User: Here are two sequences, one for a target and one for a small binder designed against it.
Target: MAPAVVSAWEDQFVRPSRDDLLEGLNKQDRALVDRCLSRLESIPRCRMGIAWHGIPWRWTLRFTTDNKTPVAFIIPEPRRPQLAIPLSADDMDRLDFRKLSRAIREGISLASAINGIVWSEWVLSSKTQTDELLKLLDARLIGVGLVESPES
Starting binder, 69 residues: MSMKAFSFLLEFLKPLYRVAEEKSPKASDEAWDRYADLVVQSKAGEISEDEAIRRGRKIYDEMEEYLRQ

Folding the sequences together gives this model.
Amino acid sequence: MAPAVVSAWEDQFVRPSRDDLLEGLNKQDRALVDRCLSRLESIPRCRMGIAWHGIPWRWTLRFTTDNKTPVAFIIPEPRRPQLAIPLSADDMDRLDFRKLSRAIREGISLASAINGIVWSEWVLSSKTQTDELLKLLDARLIGVGLVESPES
Amino acid sequence: MSMKAFSFLLEFLKPLYRVAEEKSPKASDEAWDRYADLVVQSKAGEISEDEAIRRGRKIYDEMEEYLRQ
């Protein structure tokens, strides 16, 4: 008695490819996710994996360092793609809180601190908002040593 | 800033989403800027982390009271 057609993203029992997950996104959502992928896949020593993260994330594109330190997660939910950025205290210290837009502030204000990491996530909604999130991601990339600090 | 201090800051920020949605986006932005000032002052050593937490709690209490009105 299956209810509706199950997307590749929500089928726990069949590991999807990256392309399978991206096929579930409409044109606008795909463009926003592609924007995140373009940044993350350009980073040397940043690894992408596909993992089941339970509900609600389900099949997720997980980005880590060589040492498995989390960098970012793309949740390719149909009609609701998301980007999650785990931030340590040191990463948070590199942020200029005054310059964060309201959209970014909302994700931070709703975040949980778990095991010393602030777990923030955002629904990707526009090119402008996505670009702001990618600037936030730079703080994490510096913190895990994948990108050099501007002051070096 | 220590993770302890950031944990308090995150708790203090939680009302701001509701303030913006239910009362005033302007008031929420102003409260955010006050929190940001505390973080900057603490990182510069101008106030201790304990003082930043005390002032942050005061902002939090003001926002919760505002939400009750």
């Amino acid at each position: 008695m299956a209810p509706a057609v199950v997307s590749a993203w929500e089928d726990q029992f069949v590991r999807p490819s990256r392309d399978d997950l991206l096929e579930g996104l409409n044109k606008q959502d795909r463009a926003l996710v592609d924007r995140c992928l373009s940044r993350l896949e350009s980073i040397p020593r940043c690894r992408m994996g596909i993992a089941w993260h339970g509900i609600p994330w389900r099949w997720t594109l997980r980005f880590t360092t060589d040492n498995k330190t989390p960098v970012a997660f793309i949740i390719p939910e149909p009609r609701r793609p998301q980007l999650a950025i785990p931030l340590s205290a040191d990463d948070m210290d590199r942020l200029d809180f005054r310059k964060l837009s309201r959209a970014i502030r909302e994700g931070i204000s709703l975040a949980s601190a778990i095991n010393g990491i602030v777990w923030s996530e955002w629904v990707l909604s526009s090119k402008t908002q996505t670009d702001e999130l990618l600037k936030l991601l730079d703080a994490r990339l510096i913190g895990v040593g994948l990108v050099e600090s501007p002051e070096s | 800033m220590s993770m302890k201090a950031f944990s308090f800051l995150l708790e203090f920020l939680k009302p701001l989403y509701r303030v913006a949605e239910e009362k005033s986006p302007k008031a929420s932005d102003e409260a955010w800027d006050r929190y940001a000032d505390l973080v900057v002052q603490s990182k510069a050593g101008e106030i201790s982390e304990d003082e930043a937490i005390r002032r942050g709690r005061k902002i939090y209490d003001e926002m919760e009271e505002y939400l009750r009105q």
What is the target, and where does the binder sit?

Advisor: The target is a bacterial protein of the DUF3788 family, and the sequence may be only one domain of it. Everything said here about structure or binding is computed, not measured.

The site mixes greasy and charged target residues. A89, M92, F97, I108, L110 and V118 offer nonpolar surface; D93 and E106 are acidic; R98, R102 and R105 are basic. In the starting model, the binder's helix 1 lays M3, F6, L9, L10, L13 and Y17 on the site. Its helix 2 brings W32 and A36, acids D29, D33 and D37 facing the target's arginines, and K43 beside the target's D93.

User: Start with helix 2. What happens with P25Y and W32Q together?

Advisor: The predicted effect is strongly negative, so the working design stays as it is. The binder's W32 begins against the target's F97, R105 and I108, with a side-chain hydrogen bond to the backbone of F97; P25 only grazes R102. The variant has no reliable modelled placement, so its new contacts can't be read. Losing a large aromatic at W32 may matter, but the pair doesn't separate the two substitutions.

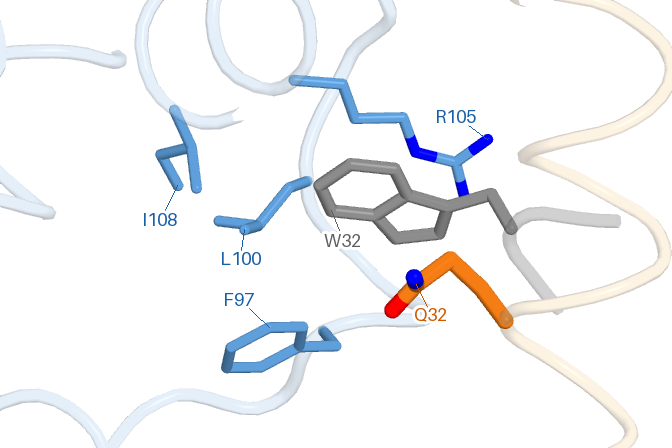
Close-up of W32Q laid onto the earlier design's pose, with the old side chain in gray, the new one in orange and the target's F97, L100, R105 and I108 in blue. Here and below, any dashes link polar atoms that lie close in one sampled model; the text goes by what most predictions agree on, which may be fewer bonds.

User: And W32E with A36M?

Advisor: This variant is predicted to bind far more weakly than the working design, which doesn't change. The binder's A36 sits beside W32's patch, touching the target's F97 and R98. Again the model can't place the variant dependably. Glutamate is smaller than tryptophan and carries a charge, a plausible handicap against F97, though A36M could be equally to blame.

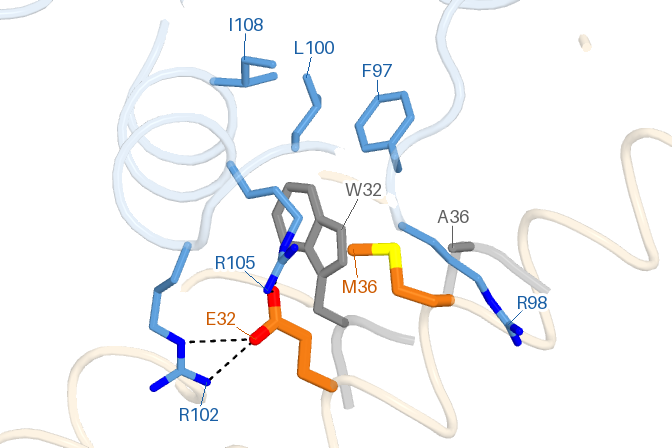
Close-up of W32E and A36M with the target's F97, R98, L100, R102, R105 and I108.

User: What if W32 stays, and the variant is P25V with A36F?

Advisor: Binding is predicted to diminish greatly, and neither substitution is kept. A36 is a small residue already in contact with the target's F97 and R98, so a bulky phenylalanine may not fit there. That is only an inference: no trustworthy pose shows it, and P25V changes at the same time.

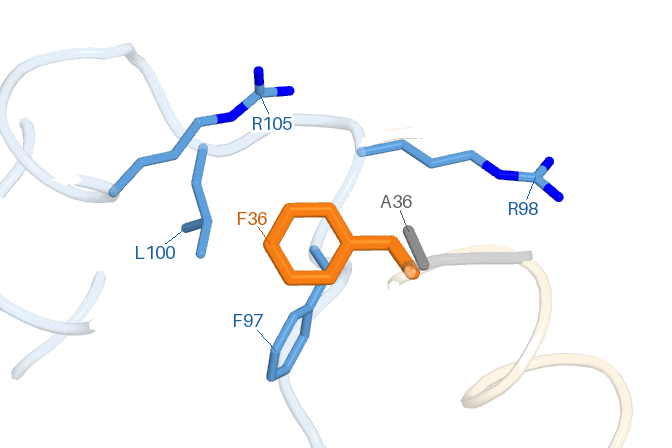
Close-up of A36F laid onto the earlier design's pose, with the target's F97, R98, L100 and R105.

User: Now one substitution on each helix: Y17R and K43R.

Advisor: The modelled interaction gets stronger, and both substitutions join the working design. On helix 2, K43 bonds to the backbone of the target's D93; R43 reaches the backbone of M92, D93 and L95 and adds a salt bridge with D93. On helix 1, Y17 rests on the target's E106 and L110, while R17 touches them only lightly. The wider bonding at R43 probably helps, but the two aren't tested apart.

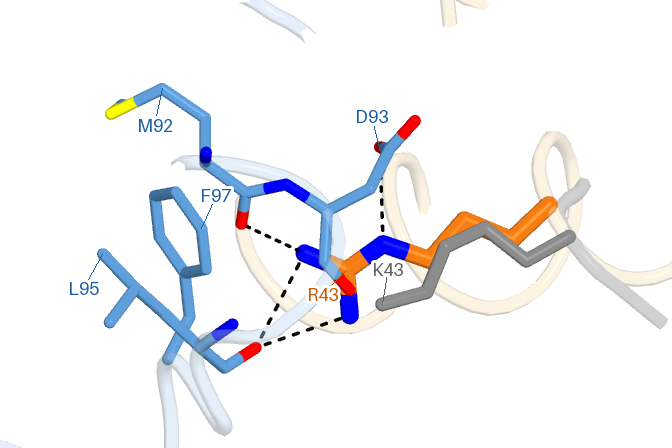
Close-up of K43R with the target's M92, D93, L95 and F97.

User: V40 on helix 2 has no lasting contact with the target. What does V40I do?

Advisor: Next to nothing: predicted binding is about level with the working design, which keeps V40. The longer isoleucine does reach the target's R98, but that extra contact brings no visible gain.

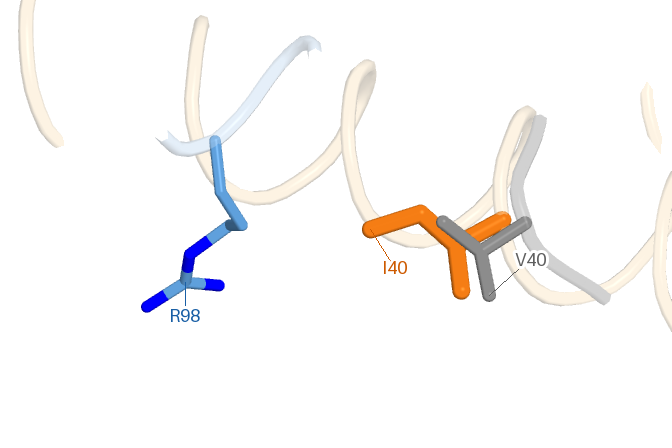
Close-up of V40I with the target's R98.

User: Next is S2D, in the loop before helix 1.

Advisor: The predicted effect is negative, and S2 stays. Neither the serine nor the aspartate holds a steady contact with the target, though the neighboring M3 loses its touch on the target's S88. An added negative charge may be unwelcome at this end of the binder, where M1 bonds to the target's acidic D93.

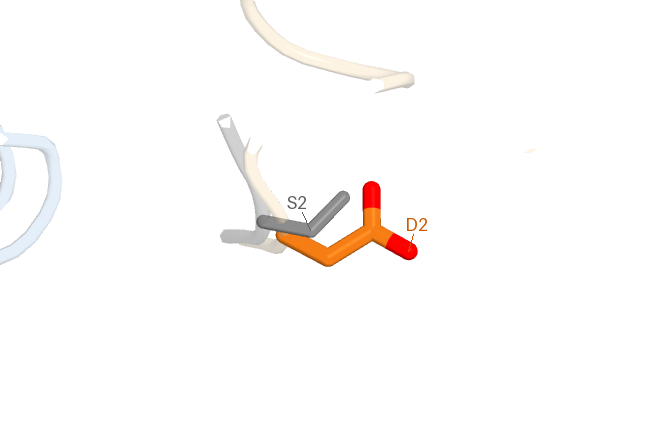
Close-up of S2D, with no target residue close enough to be drawn.

User: K14L on helix 1, together with D33E on helix 2?

Advisor: The variant is predicted to bind much more weakly than the working design, so both residues remain. The binder's K14 side chain bonds to the backbone of the target's S109, L110 and A111, and D33 forms a salt bridge with R105. Leucine's side chain can't make hydrogen bonds, a likely cost, while D33E at least keeps its charge. With no dependable pose, their shares can't be divided.

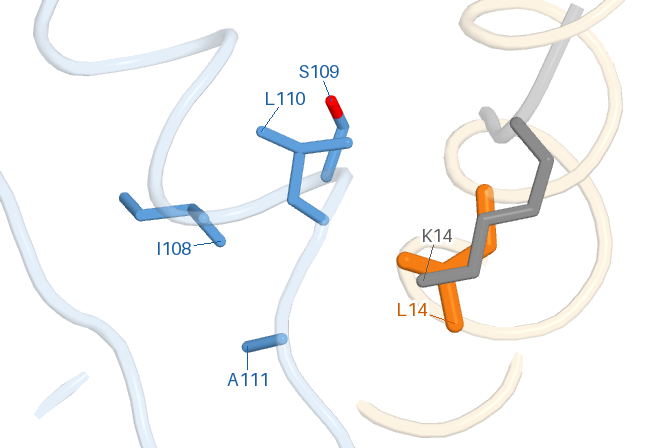
Close-up of K14L with the target's I108, S109, L110 and A111.

User: S7 on helix 1 just brushes the target's A113. How does S7M fare?

Advisor: It is predicted to diminish binding, and S7 is retained. M7 does settle against A113, but contacts slip nearby: M1 loses its backbone hydrogen bond to the target's D93, M3 leaves I117 and F6 leaves D93. The larger side chain may be disturbing its neighbors, a poor trade for one new contact.

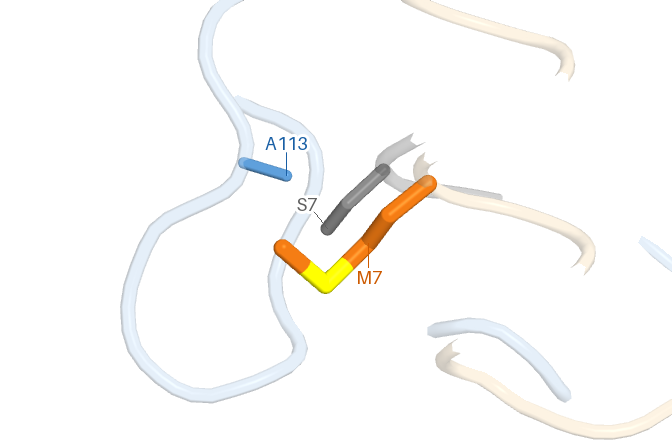
Close-up of S7M with the target's A113.

User: Back to K14, this time with K14R alone.

Advisor: Predicted binding hardly moves, and the working design keeps its lysine. R14 gives up the bonds to the backbone of the target's S109, L110 and A111, leaving a light touch on S109. Why that loss costs so little isn't clear from the contacts.

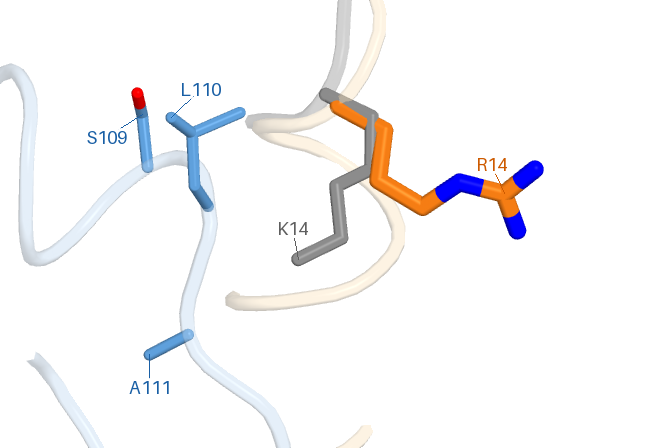
Close-up of K14R with the target's S109, L110 and A111.

User: What about A36G with R43I, both on helix 2?

Advisor: The predicted effect is strongly negative; A36 and R43 stay. Isoleucine can offer neither the salt bridge to the target's D93 nor the side-chain bonds to the backbone of M92, D93 and L95, which may explain part of the drop. A36G, which trims the residue facing F97 and R98, may add to it. The variant's own pose is too uncertain to settle the matter.

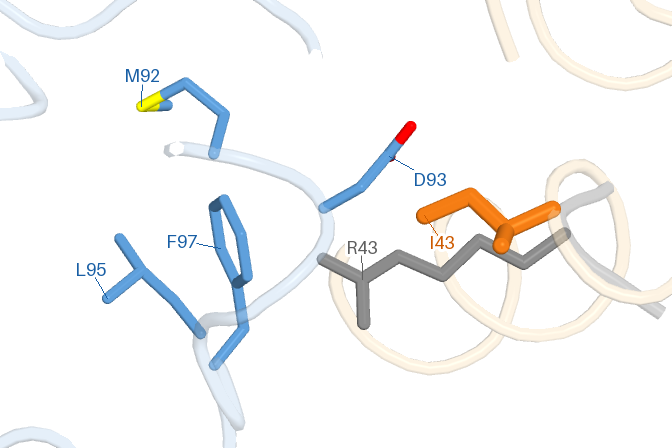
Close-up of R43I laid onto the earlier design's pose, with the target's M92, D93, L95 and F97.

User: Now M3Q on helix 1 with Q41M on helix 2.

Advisor: The modelled interaction gets much stronger, and both substitutions are carried forward. The contacts don't make this obvious. M3 lies on the target's S88, A89, G116, I117 and V118, whereas Q3 only skims A89 and G116; residue 41 has no steady contact either way. Elsewhere, M1 gains A89 and F97 and F6 gains S88, while F6 loses D93, L10 loses I108 and K14 loses its bond at A111. Which substitution matters more remains open.

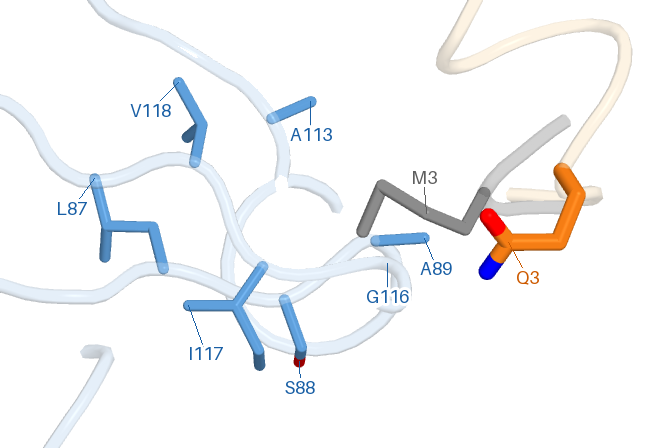
Close-up of M3Q with the target's L87, S88, A89, A113, G116, I117 and V118.

User: From there, L13Q with R43K?

Advisor: This variant is predicted to bind far more weakly, so L13 and R43 stay. On helix 1, L13 rests on the target's I108 and S109; Q13 loses I108, though it gains R105, including a bond to its backbone. On helix 2, K43 still bonds to the backbone of D93 and L95 but loses M92 and the salt bridge with D93. Putting a polar side chain in L13's place may hurt, but the pairing hides how much.

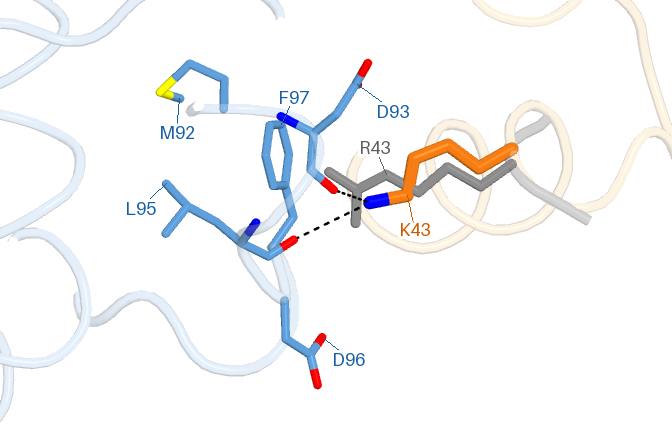
Close-up of R43K with the target's M92, D93, L95, D96 and F97.

User: Does S2D behave differently on this newer working design?

Advisor: It is again predicted to diminish binding, this time by a large margin, and S2 is kept. The serine now lightly touches the target's A89, but the aspartate variant has no reliable placement. The same inference fits: extra negative charge may not suit this end of the binder.

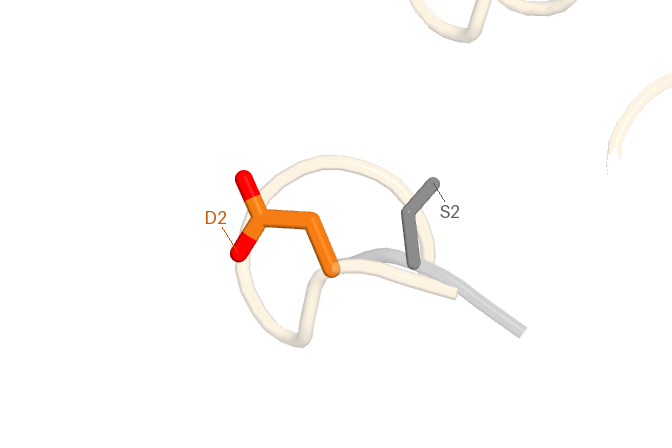
Close-up of S2D on the newer design, with no target residue close enough to be drawn.

User: And L13D with W32K, one on each helix?

Advisor: Predicted binding falls steeply, and neither substitution is adopted. L13 contacts the target's I108 and S109; W32 covers F97, L100 and R105 and bonds to the backbone of F97. Both nonpolar surfaces give way to charged side chains, a likely penalty, but the model yields no dependable pose and can't say which loss weighs more.

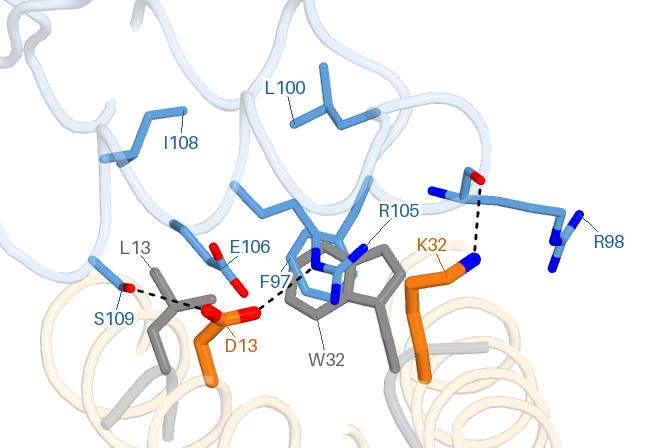
Close-up of W32K and L13D with the target's F97, R98, L100, R105, E106, I108 and S109.

User: Two helix 1 positions next: F6S and R17T.

Advisor: The predicted effect is strongly negative, so F6 and R17 remain. F6 lies across the target's S88, A89, M92, G116 and V118, and R17 now packs against E106, S109 and L110 with a hydrogen bond to S109. Serine is too small and polar to replace phenylalanine's greasy surface, which may be one cause. R17T also removes a positive charge near E106, and no trustworthy pose separates the two.

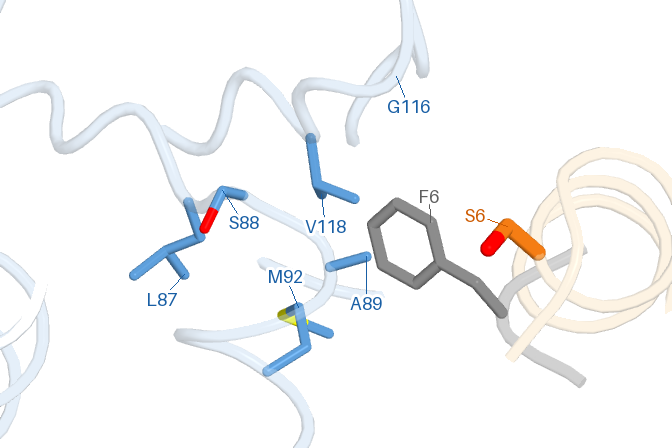
Close-up of F6S with the target's L87, S88, A89, M92, G116 and V118.

User: What about P15V, on helix 1 but without steady target contact?

Advisor: It is predicted to boost binding, and V15 enters the working design. V15 doesn't contact the target steadily either. The visible gains lie elsewhere, with M1 reaching the target's M92 and L13 reaching R105. How the substitution brings them about isn't shown.

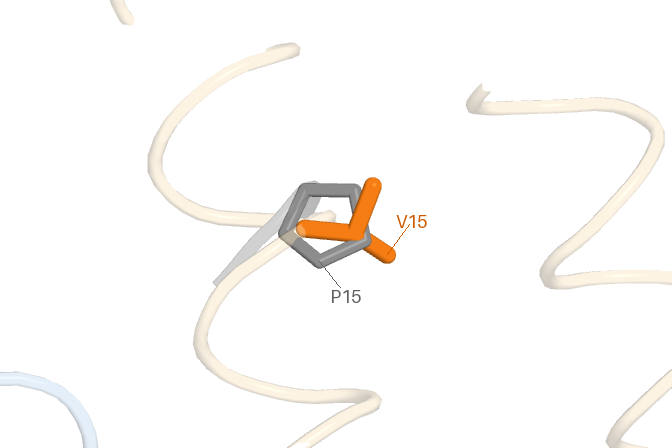
Close-up of P15V, with no target residue close enough to be drawn.

User: F6R with R43Y?

Advisor: The modelled interaction gets far weaker than in the working design, which holds on to F6 and R43. R6 keeps only the target's A89, losing S88, M92, G116 and V118. Y43 bonds to D93 and touches F97, but the bonds to the backbone of M92 and L95 disappear. M1 and L9 lose contacts too. A charged side chain probably suits F6's nonpolar patch poorly, though R43Y shares the result.

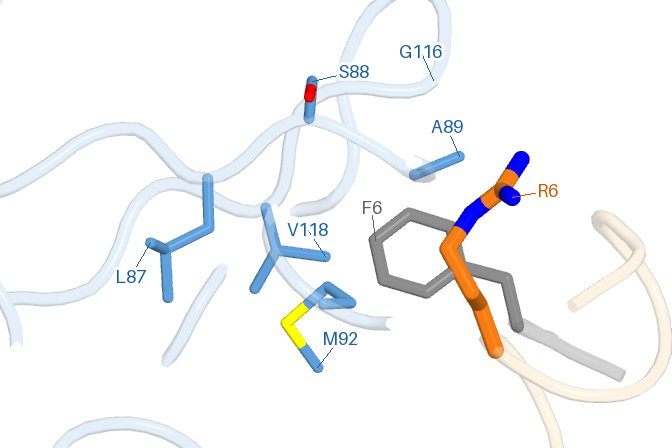
Close-up of F6R with the target's L87, S88, A89, M92, G116 and V118.

User: And the gentler pair, F6L with R17K?

Advisor: Predicted binding is about even with the working design, so F6 and R17 stay. L6 keeps the target's A89, M92 and V118; K17 keeps E106 and L110 but loses S109. Each substitution preserves the basic character of its side chain, nonpolar at 6 and positive at 17, which may be why little changes.

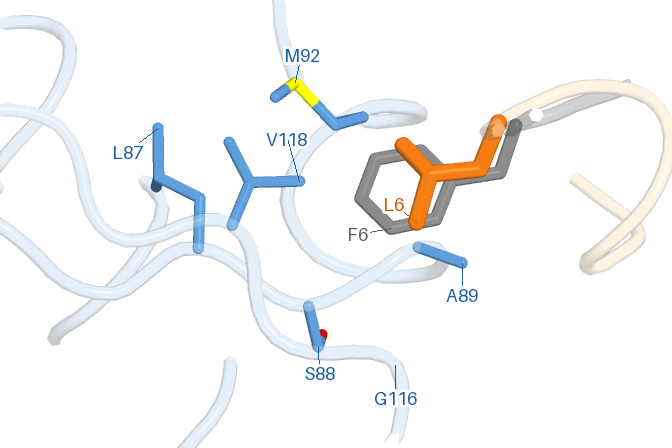
Close-up of F6L with the target's L87, S88, A89, M92, G116 and V118.

User: Then M1L, in the loop, with P25Q on helix 2.

Advisor: The pair is predicted to bind more weakly, and neither is kept. L1 retains the target's M92 and the backbone bond to D93, and adds a backbone-to-backbone bond with A89; Q25 gains a hydrogen bond to R102. Against that, L9 loses M92 and R17 loses E106. Those losses may outweigh the gains, but the contacts don't settle it.

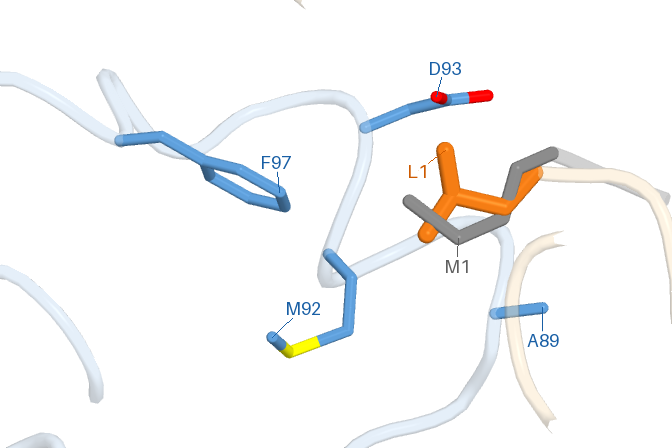
Close-up of M1L with the target's A89, M92, D93 and F97.

User: So which design comes out on top?

Advisor: The P15V variant, which carries Y17R, K43R, M3Q, Q41M and P15V. It is predicted to bind far more tightly than the starting design.
Best design: MSQKAFSFLLEFLKVLRRVAEEKSPKASDEAWDRYADLVVMSRAGEISEDEAIRRGRKIYDEMEEYLRQ

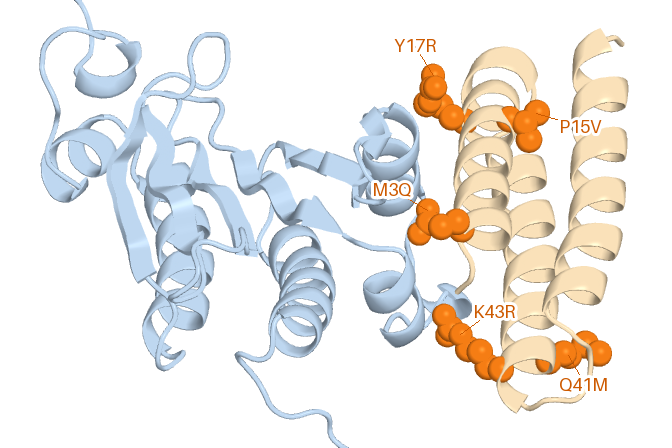
The whole final complex, with the target in pale blue, the binder in pale orange and the side chains that differ from the start as orange spheres.

User: What does this target seem to want from a binder?

Advisor: The predictions favor nonpolar side chains on helix 1 over the target's greasy patches: phenylalanine or leucine at 6, and leucine at 13. Polar or charged replacements there accompany large losses, though always alongside another substitution. On helix 2, they favor tryptophan at 32 over the target's F97 and small alanine at 36; every replacement tried at either position fares far worse, again only in pairs.

Positive side chains suit 14, 17 and 43. Lysine and arginine score alike at 14, and lysine at 17 is tolerated in its one pairing. At 43, arginine is the best supported, bonding to the backbone of the target's M92 and L95 beside acidic D93, but its benefit is never isolated. The binder's acids D29 and D37 pair with the target's arginines and are worth keeping, although neither is tested.

The clearest warnings come from single substitutions: avoid aspartate at 2 and methionine at 7. By contrast, 40 accepts valine or isoleucine. Finally, the gains with M3Q plus Q41M, and with P15V, show that predicted binding can improve without a stronger direct contact at the changed position, for reasons the contacts leave open.